The target was a DUF1896 family protein: MEAILQQKLHDYIVSHNPELLLKLQENFSLTTYISDKVAVTMAMVKSLIQEGRTPYDIEELALQEMTAELRPSKFLYLKNILEEEFPDEYNKFSEAGVLTYELVNLIDACQEIFQNAEFSEANEDNRFLRYAVIAQVHDYLL

The starting nanobody, numbered sequentially along the chain, was: QVQLVESGGGLVQAGGSLRLSCAASGSIIRNDDMGWYRQAPGKQRELVAAIDSDGSPDYADSVKGRFTLSRDNAKNTVYLQMNSLKPEDTAVYYCNVLRRAFYWGQGTQVTVSS

This is the structural model for those sequences.
Amino acid sequence: MEAILQQKLHDYIVSHNPELLLKLQENFSLTTYISDKVAVTMAMVKSLIQEGRTPYDIEELALQEMTAELRPSKFLYLKNILEEEFPDEYNKFSEAGVLTYELVNLIDACQEIFQNAEFSEANEDNRFLRYAVIAQVHDYLL
Amino acid sequence: QVQLVESGGGLVQAGGSLRLSCAASGSIIRNDDMGWYRQAPGKQRELVAAIDSDGSPDYADSVKGRFTLSRDNAKNTVYLQMNSLKPEDTAVYYCNVLRRAFYWGQGTQVTVSS
Repeated sequence: MEAILQQKLHDYIVSHNPELLLKLQENFSLTTYISDKVAVTMAMVKSLIQEGRTPYDIEELALQEMTAELRPSKFLYLKNILEEEFPDEYNKFSEAGVLTYELVNLIDACQEIFQNAEFSEANEDNRFLRYAVIAQVHDYLL
Repeated sequence: QVQLVESGGGLVQAGGSLRLSCAASGSIIRNDDMGWYRQAPGKQRELVAAIDSDGSPDYADSVKGRFTLSRDNAKNTVYLQMNSLKPEDTAVYYCNVLRRAFYWGQGTQVTVSS
């Protein structure tokens, strides 16, 4: 179970939070981060086994617990905005193989906006936040 | 590209009022969500007020209750009424279209003295 959860958390970070992946790789702490997160979650896993939950349900619930502080993804939020509002630049970056690089830089460029809004699942659909981020993306692309 | 002309800025004492105007070419304002942004020296540009094509406004918490954004689609213009002005409202104010790529103009300076 631990090895499966470690792989699932790794795959989740790669697809949803590449900015965290890069930070952890740079500090040589990726393996420790993943193993510590899985270890903290193992009490929950043992309880779910005792309840007679299926391995599939346990893995989904455990992954949801381990990723709670990583949601919502700023990376995917900005990817959506770039694709919908700036499609020419999105396609150019994608074709040049630099889309992930530019999106990680955009997270940094929008840091104050996300902090001031306290970006969360409660406000990720807020139109005022979206308008503010669109303006910052435009300034970045100049 | 939309041409937008900001006007109405100036020097005013704290507690005073100003009305900013944003006039646009063609019918673009009537079909788009419009907003006012501000940028103080050394700070990032921030959205202070937005109004959708139906006239429904939203405001940043820092200006809510003091600023009123409205649109006059017949004149292709949006207005920002700023009341109870504070020194921290001192900034260059810009209007823009809130969706898709847009262009920052010169803005209009608002200076609030204590």

The structures and binding outcomes described here are all predictions, with no experimental measurements behind them.

## Mutant 1: D52N and Y59R

These CDR2 swaps were predicted to impair binding relative to the starting design. Binder D52 had formed a salt bridge with target R127, while binder Y59 only grazed target F128. The mutant could not be placed reliably, so its contacts were unknown. Removing a negative charge and adding a positive one near a target arginine may have been unfavorable.

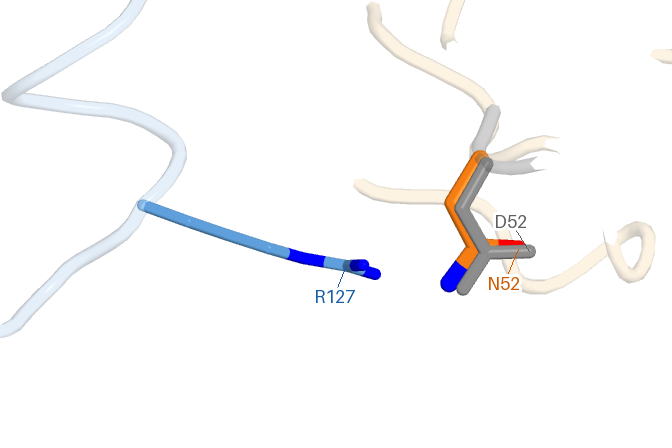
D52N beside target R127, with the old side chain in gray, the new one in orange and the target residue in blue. In every panel, a dashed line is a polar contact in that particular model; only those that persist from model to model count as bonds in the text.

## Mutant 2: D52K and L98V

Pairing D52K with L98V in CDR3 also impaired predicted binding, and no dependable pose emerged. Lysine put a positive charge where aspartate had paired with target R127, and valine shortened a side chain that had rested against target Y131. Repulsion, poorer packing or both could have been responsible.

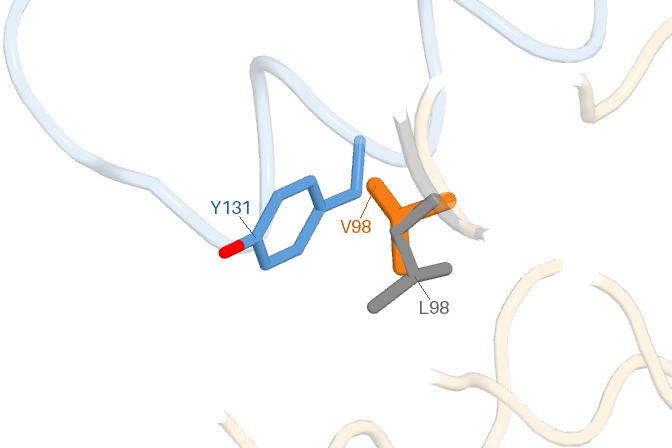
L98V near target Y131, with the mutant laid onto the earlier design's pose.

## Mutant 3: D52G and D58N

Binding was expected to suffer with these CDR2 swaps too. Both binder aspartates had formed salt bridges with target R127, and D58 had also leaned on target F128. The new binding geometry was uncertain, but neither glycine nor asparagine could have offered the arginine a countercharge.

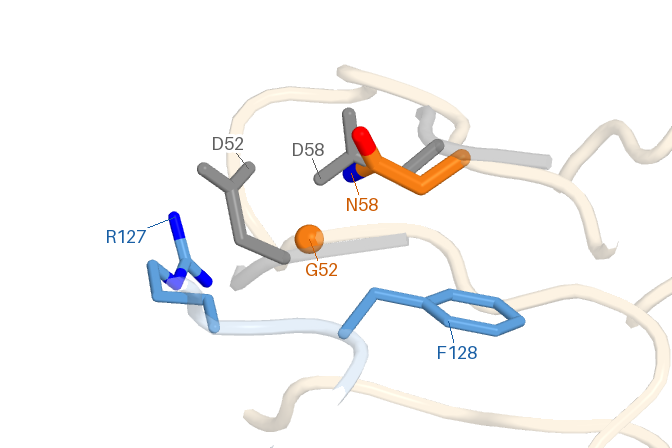
D58N and D52G with target R127 and F128.

## Mutant 4: D58G and L98Y

This combination was predicted to impair binding severely, leaving the starting nanobody as the best design so far. Glycine removed the side chain that had met target R127 and F128, while tyrosine added bulk where leucine had touched target Y131. No trustworthy pose was available, and the effects of the swaps could not be separated.

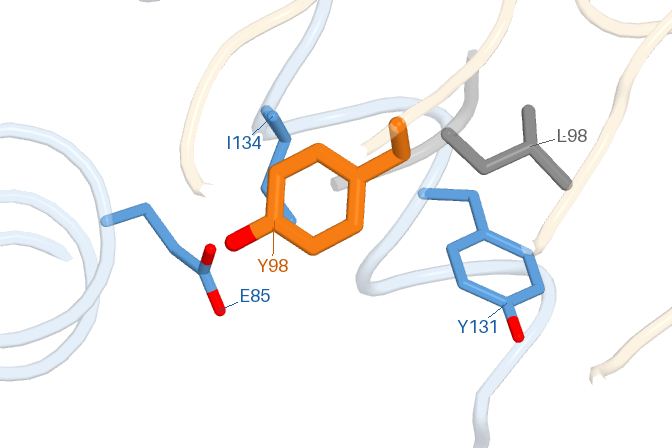
L98Y with target E85, Y131 and I134, with the mutant laid onto the earlier design's pose.

## Mutant 5: D58Q and R99G

D58Q in CDR2 and R99G in CDR3 greatly improved predicted binding. Binder Q58 still lay against target F128, but without the aspartate's salt bridge to target R127. Binder G99 gave up the arginine's salt bridge to target E85 and only brushed target Y131.

Target R127 also changed partners, losing its salt bridge to binder D52 and its backbone hydrogen bond with binder S56, and pairing with D33 in CDR1 instead. Binder A50 lost its packing against target Y131. The new charge pairing or a more flexible CDR3 may have outweighed these losses, though neither swap was tested alone. Both were carried forward.

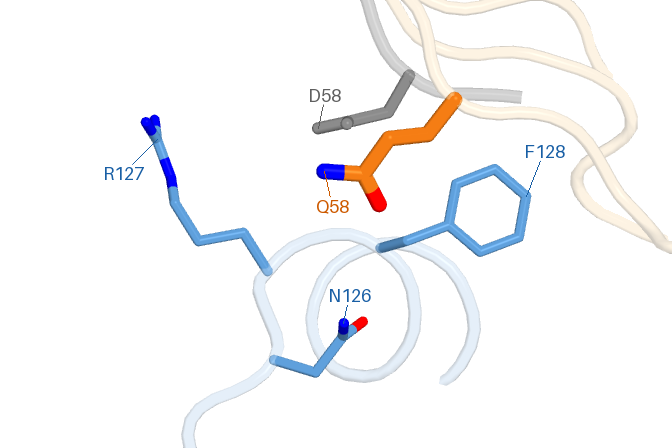
D58Q with target N126, R127 and F128.

## Mutant 6: D32N and L98Y

Added to mutant 5, these swaps were predicted to impair binding sharply. Binder D32, in CDR1, had made no lasting target contact, whereas binder L98 had sat against target Y131. The mutant's placement was unresolved. Tyrosine may have fitted poorly in this version of CDR3, but an indirect effect of D32N was also possible.

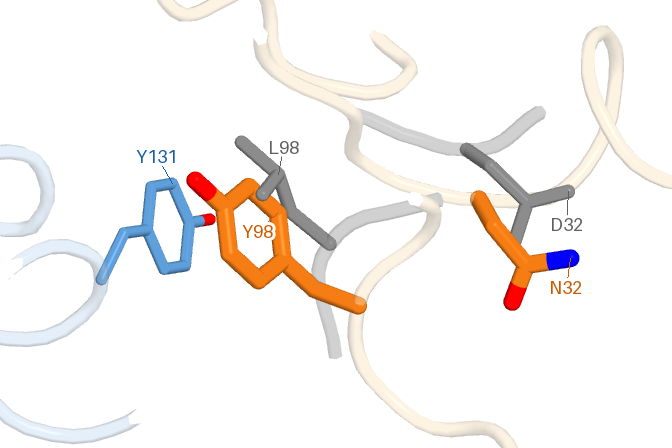
L98Y and D32N, shown with target Y131.

## Mutant 7: S53T and F102V

S53T in CDR2 with F102V in CDR3 impaired modelled binding compared with mutant 5. Neither serine nor threonine at binder position 53 engaged the target consistently. Binder F102 had covered I134, A135 and H138 on a target helix, while the smaller valine kept only the packing and backbone hydrogen bond with H138. The lost hydrophobic contact may have mattered in this loop, or threonine may have disturbed CDR2.

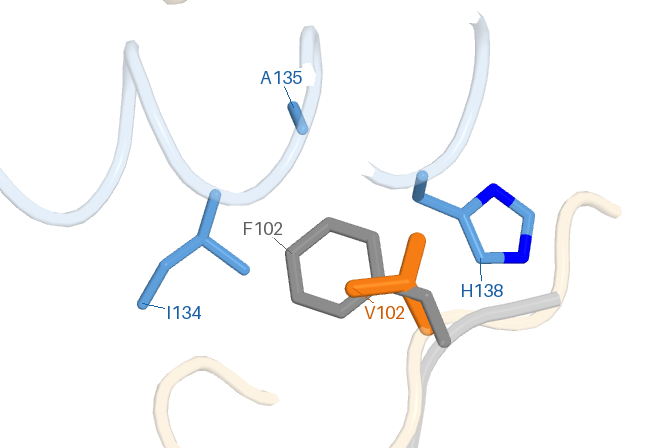
F102V with target I134, A135 and H138.

## Mutant 8: S53T and L98Y

A large drop in predicted binding followed when S53T was combined with L98Y. Of the replaced binder residues, only L98 had held a steady contact, with target Y131, and the new complex was too uncertain to interpret. Tyrosine had now fared badly alongside several different swaps, suggesting that the surrounding loop did not accommodate it.

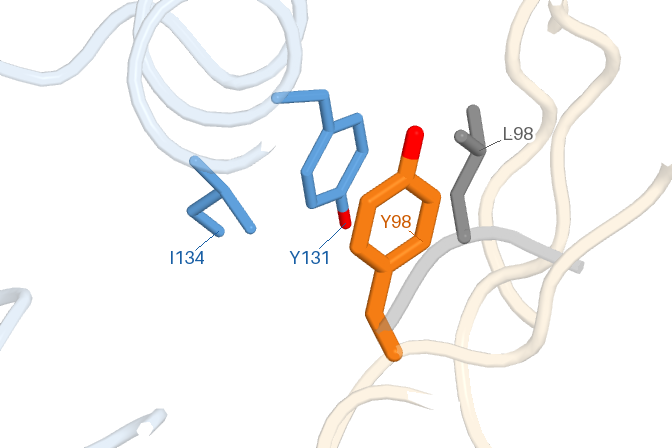
L98Y with target Y131 and I134.

## Mutant 9: L98G and F102I

These CDR3 swaps were predicted to impair binding heavily, so mutant 5 remained the best design so far. Glycine removed the side chain that had met target Y131, and isoleucine replaced the ring lying across target I134, A135 and H138. No reliable pose resulted, perhaps because too much hydrophobic surface was lost at once.

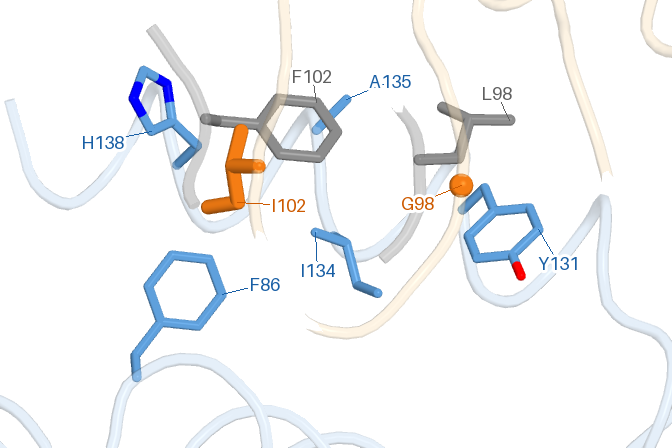
F102I and L98G with target F86, Y131, I134, A135 and H138.

## Mutant 10: A101G and F102V

Together, these neighboring CDR3 swaps were predicted to improve binding, and both were kept. Binder position 101 had no persistent target contact in either mutant 5 or this one. As in mutant 7, binder V102 retained the packing and backbone hydrogen bond with target H138 but lost target I134 and A135.

The contacts did not explain the gain. Since F102V did worse with S53T and better with A101G, its companion apparently mattered, and glycine may have let the loop settle more comfortably.

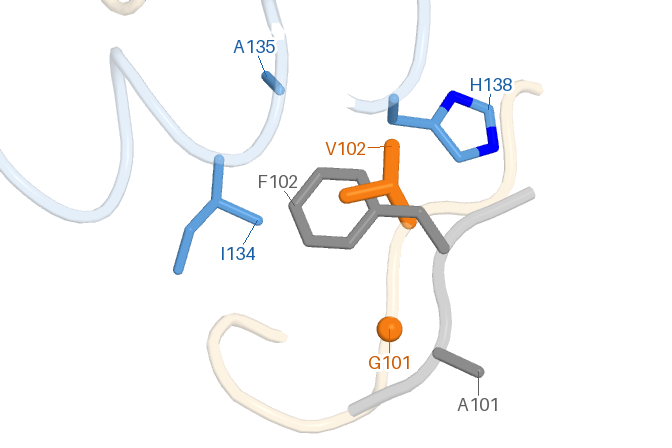
F102V and A101G with target I134, A135 and H138.

## Mutant 11: L98Y

Made alone on mutant 10, L98Y improved predicted binding and gave the best design so far. Leucine had packed only against target Y131, whereas the larger aromatic side chain reached target I134 as well.

The pose also shifted. In the binder framework, Q44 left the backbone of target A109 to hydrogen bond and pack with target D139, and R45 traded its salt bridge with D139 for packing on target H138. Binder V102 lost its backbone hydrogen bond to H138 and now lay against target E85 and F86.

Every earlier mutant with Y98 had carried A101 and F102, so the slimmer loop may have made room for tyrosine. Each had also included another swap, which left that explanation unproven.

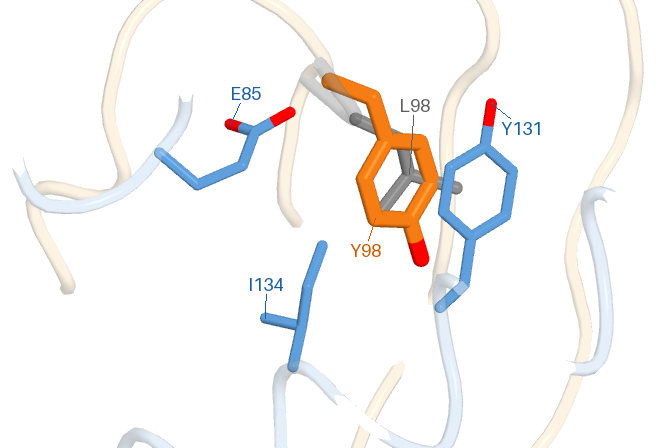
L98Y with target E85, Y131 and I134, with the old binder laid onto the new pose.

## Mutant 12: Q58D and Y98L

Restoring these starting residues was predicted to impair binding relative to mutant 11. Binder D58 touched target F128, as glutamine had, without recovering its salt bridge to target R127. Binder L98 kept target Y131 but lost I134, and the pose shifted, returning binder Q44, R45 and V102 to their earlier polar contacts. Undoing the tyrosine could have accounted for the decline, so this said little about position 58.

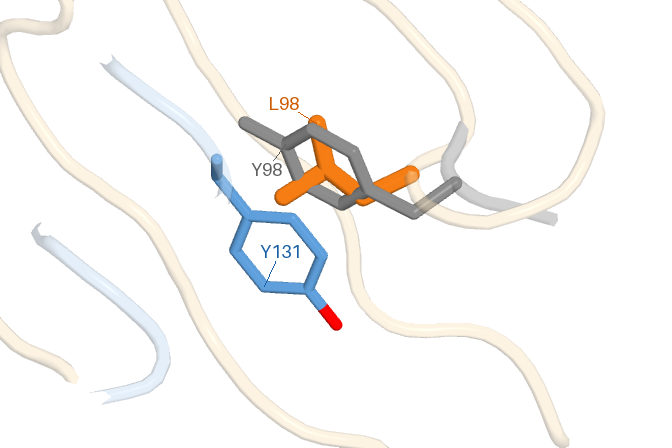
Y98L beside target Y131, with the old binder laid onto the new pose.

## Mutant 13: D52E and V97T

Predicted binding was greatly impaired by D52E in CDR2 with V97T in CDR3. Binder D52 had only skimmed target R127, and the longer glutamate gained both packing and a salt bridge there. Binder T97 lost valine's faint contact with target E85, and binder Q44 lost its hydrogen bond to target D139.

These changes did not readily explain so large a drop. Glutamate may have competed with binder D33 for the arginine, or polar threonine may have unsettled the base of CDR3.

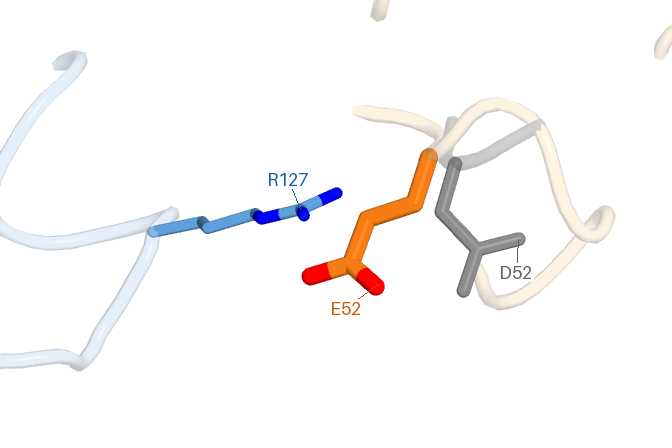
D52E beside target R127.

## Mutant 14: A50I and Y98I

Isoleucines at these CDR2 and CDR3 positions were expected to impair binding substantially. Binder I50 kept alanine's contacts with target F128 and Y131 and added R127, while binder I98 held target Y131 but not I134. Binder W104 gained packing on target A135, but binder Q44 and R45 lost their contacts with target D139 and H138, respectively. Crowding at position 50 and loss of the ring at 98 were both plausible causes.

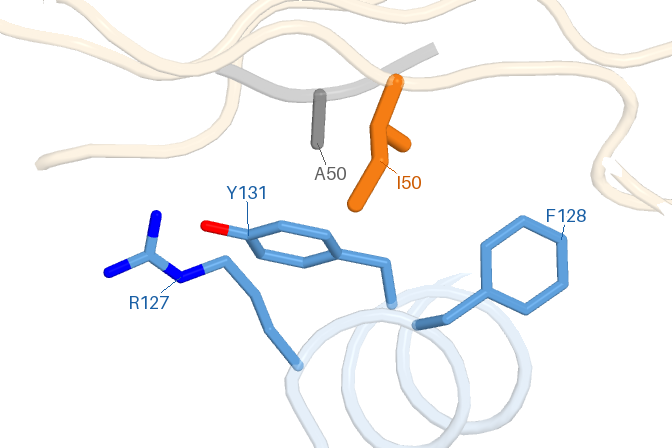
A50I with target R127, F128 and Y131.

## Mutant 15: Y59W and V102Y

This pair strongly impaired computed binding. In CDR2, W59 made only glancing contact with target F128, like the tyrosine before it. Binder V102 had nestled against target E85 and F86, with a backbone-to-backbone hydrogen bond to E85, whereas Y102 scarcely reached E85. At target D139, binder R45 gained a backbone hydrogen bond and binder Q44 lost its hydrogen bond. The ring at 102 was probably too bulky for the loop's shifted position.

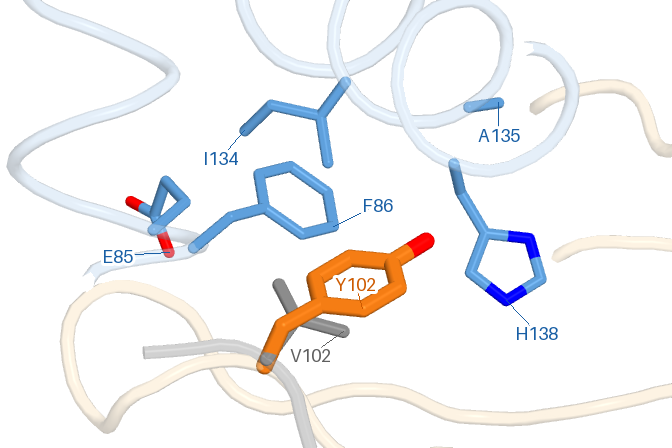
V102Y with target E85, F86, I134, A135 and H138.

## Mutant 16: D52S and G101I

Against mutant 11, these swaps were predicted to impair binding severely, and no convincing pose was found. Binder D52 had made only marginal contact with target R127, but the backbone of binder G101 had hydrogen bonded to that of target E84. A bulky, branched isoleucine may have blocked that close approach, although losing the charge at 52 could also have contributed.

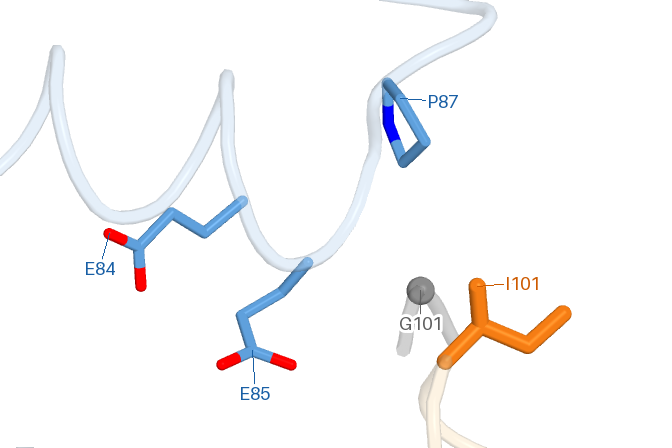
G101I with target E84, E85 and P87.

## What the predictions favored

The best design overall was mutant 11, which carried D58Q, L98Y, R99G, A101G and F102V and was predicted to bind far better than the start.

Its sequence was: QVQLVESGGGLVQAGGSLRLSCAASGSIIRNDDMGWYRQAPGKQRELVAAIDSDGSPQYADSVKGRFTLSRDNAKNTVYLQMNSLKPEDTAVYYCNVYGRGVYWGQGTQVTVSS

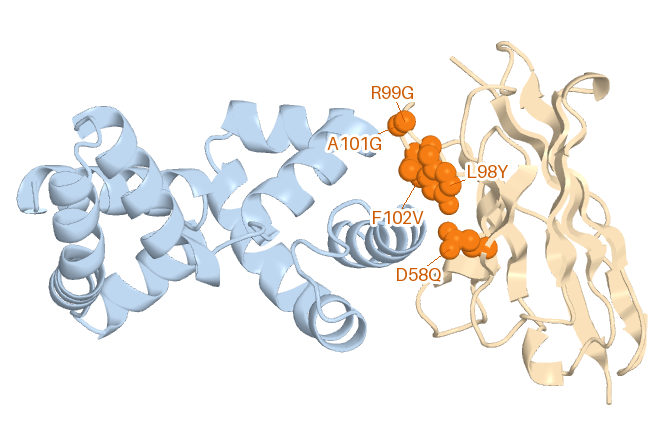
The whole final complex, with the target in pale blue, the binder in pale orange and the side chains that differ from the start as orange spheres.

The predictions favored covering the target's helical face from F128 to A135 with binder Y37, L47, a small A50, Q58 and an aromatic Y98. At one end, the binder's acidic D33 paired with target R127 and hydrogen bonded to target Y131. At the other, binder R45 and W104 met target H138, and the binder's polar Q44 met target D139. In CDR3, Y98 was favored alongside compact G99, G101 and V102, whose backbones hydrogen bonded to target E84 and E85.

In that arrangement, the predictions argued against extra bulk at binder positions 50, 101 and 102 and against a smaller side chain at 98. Every mutant that replaced binder D52 also did worse, even when it gained a salt bridge. Because these warnings came from paired swaps, they applied most firmly to the combinations tried.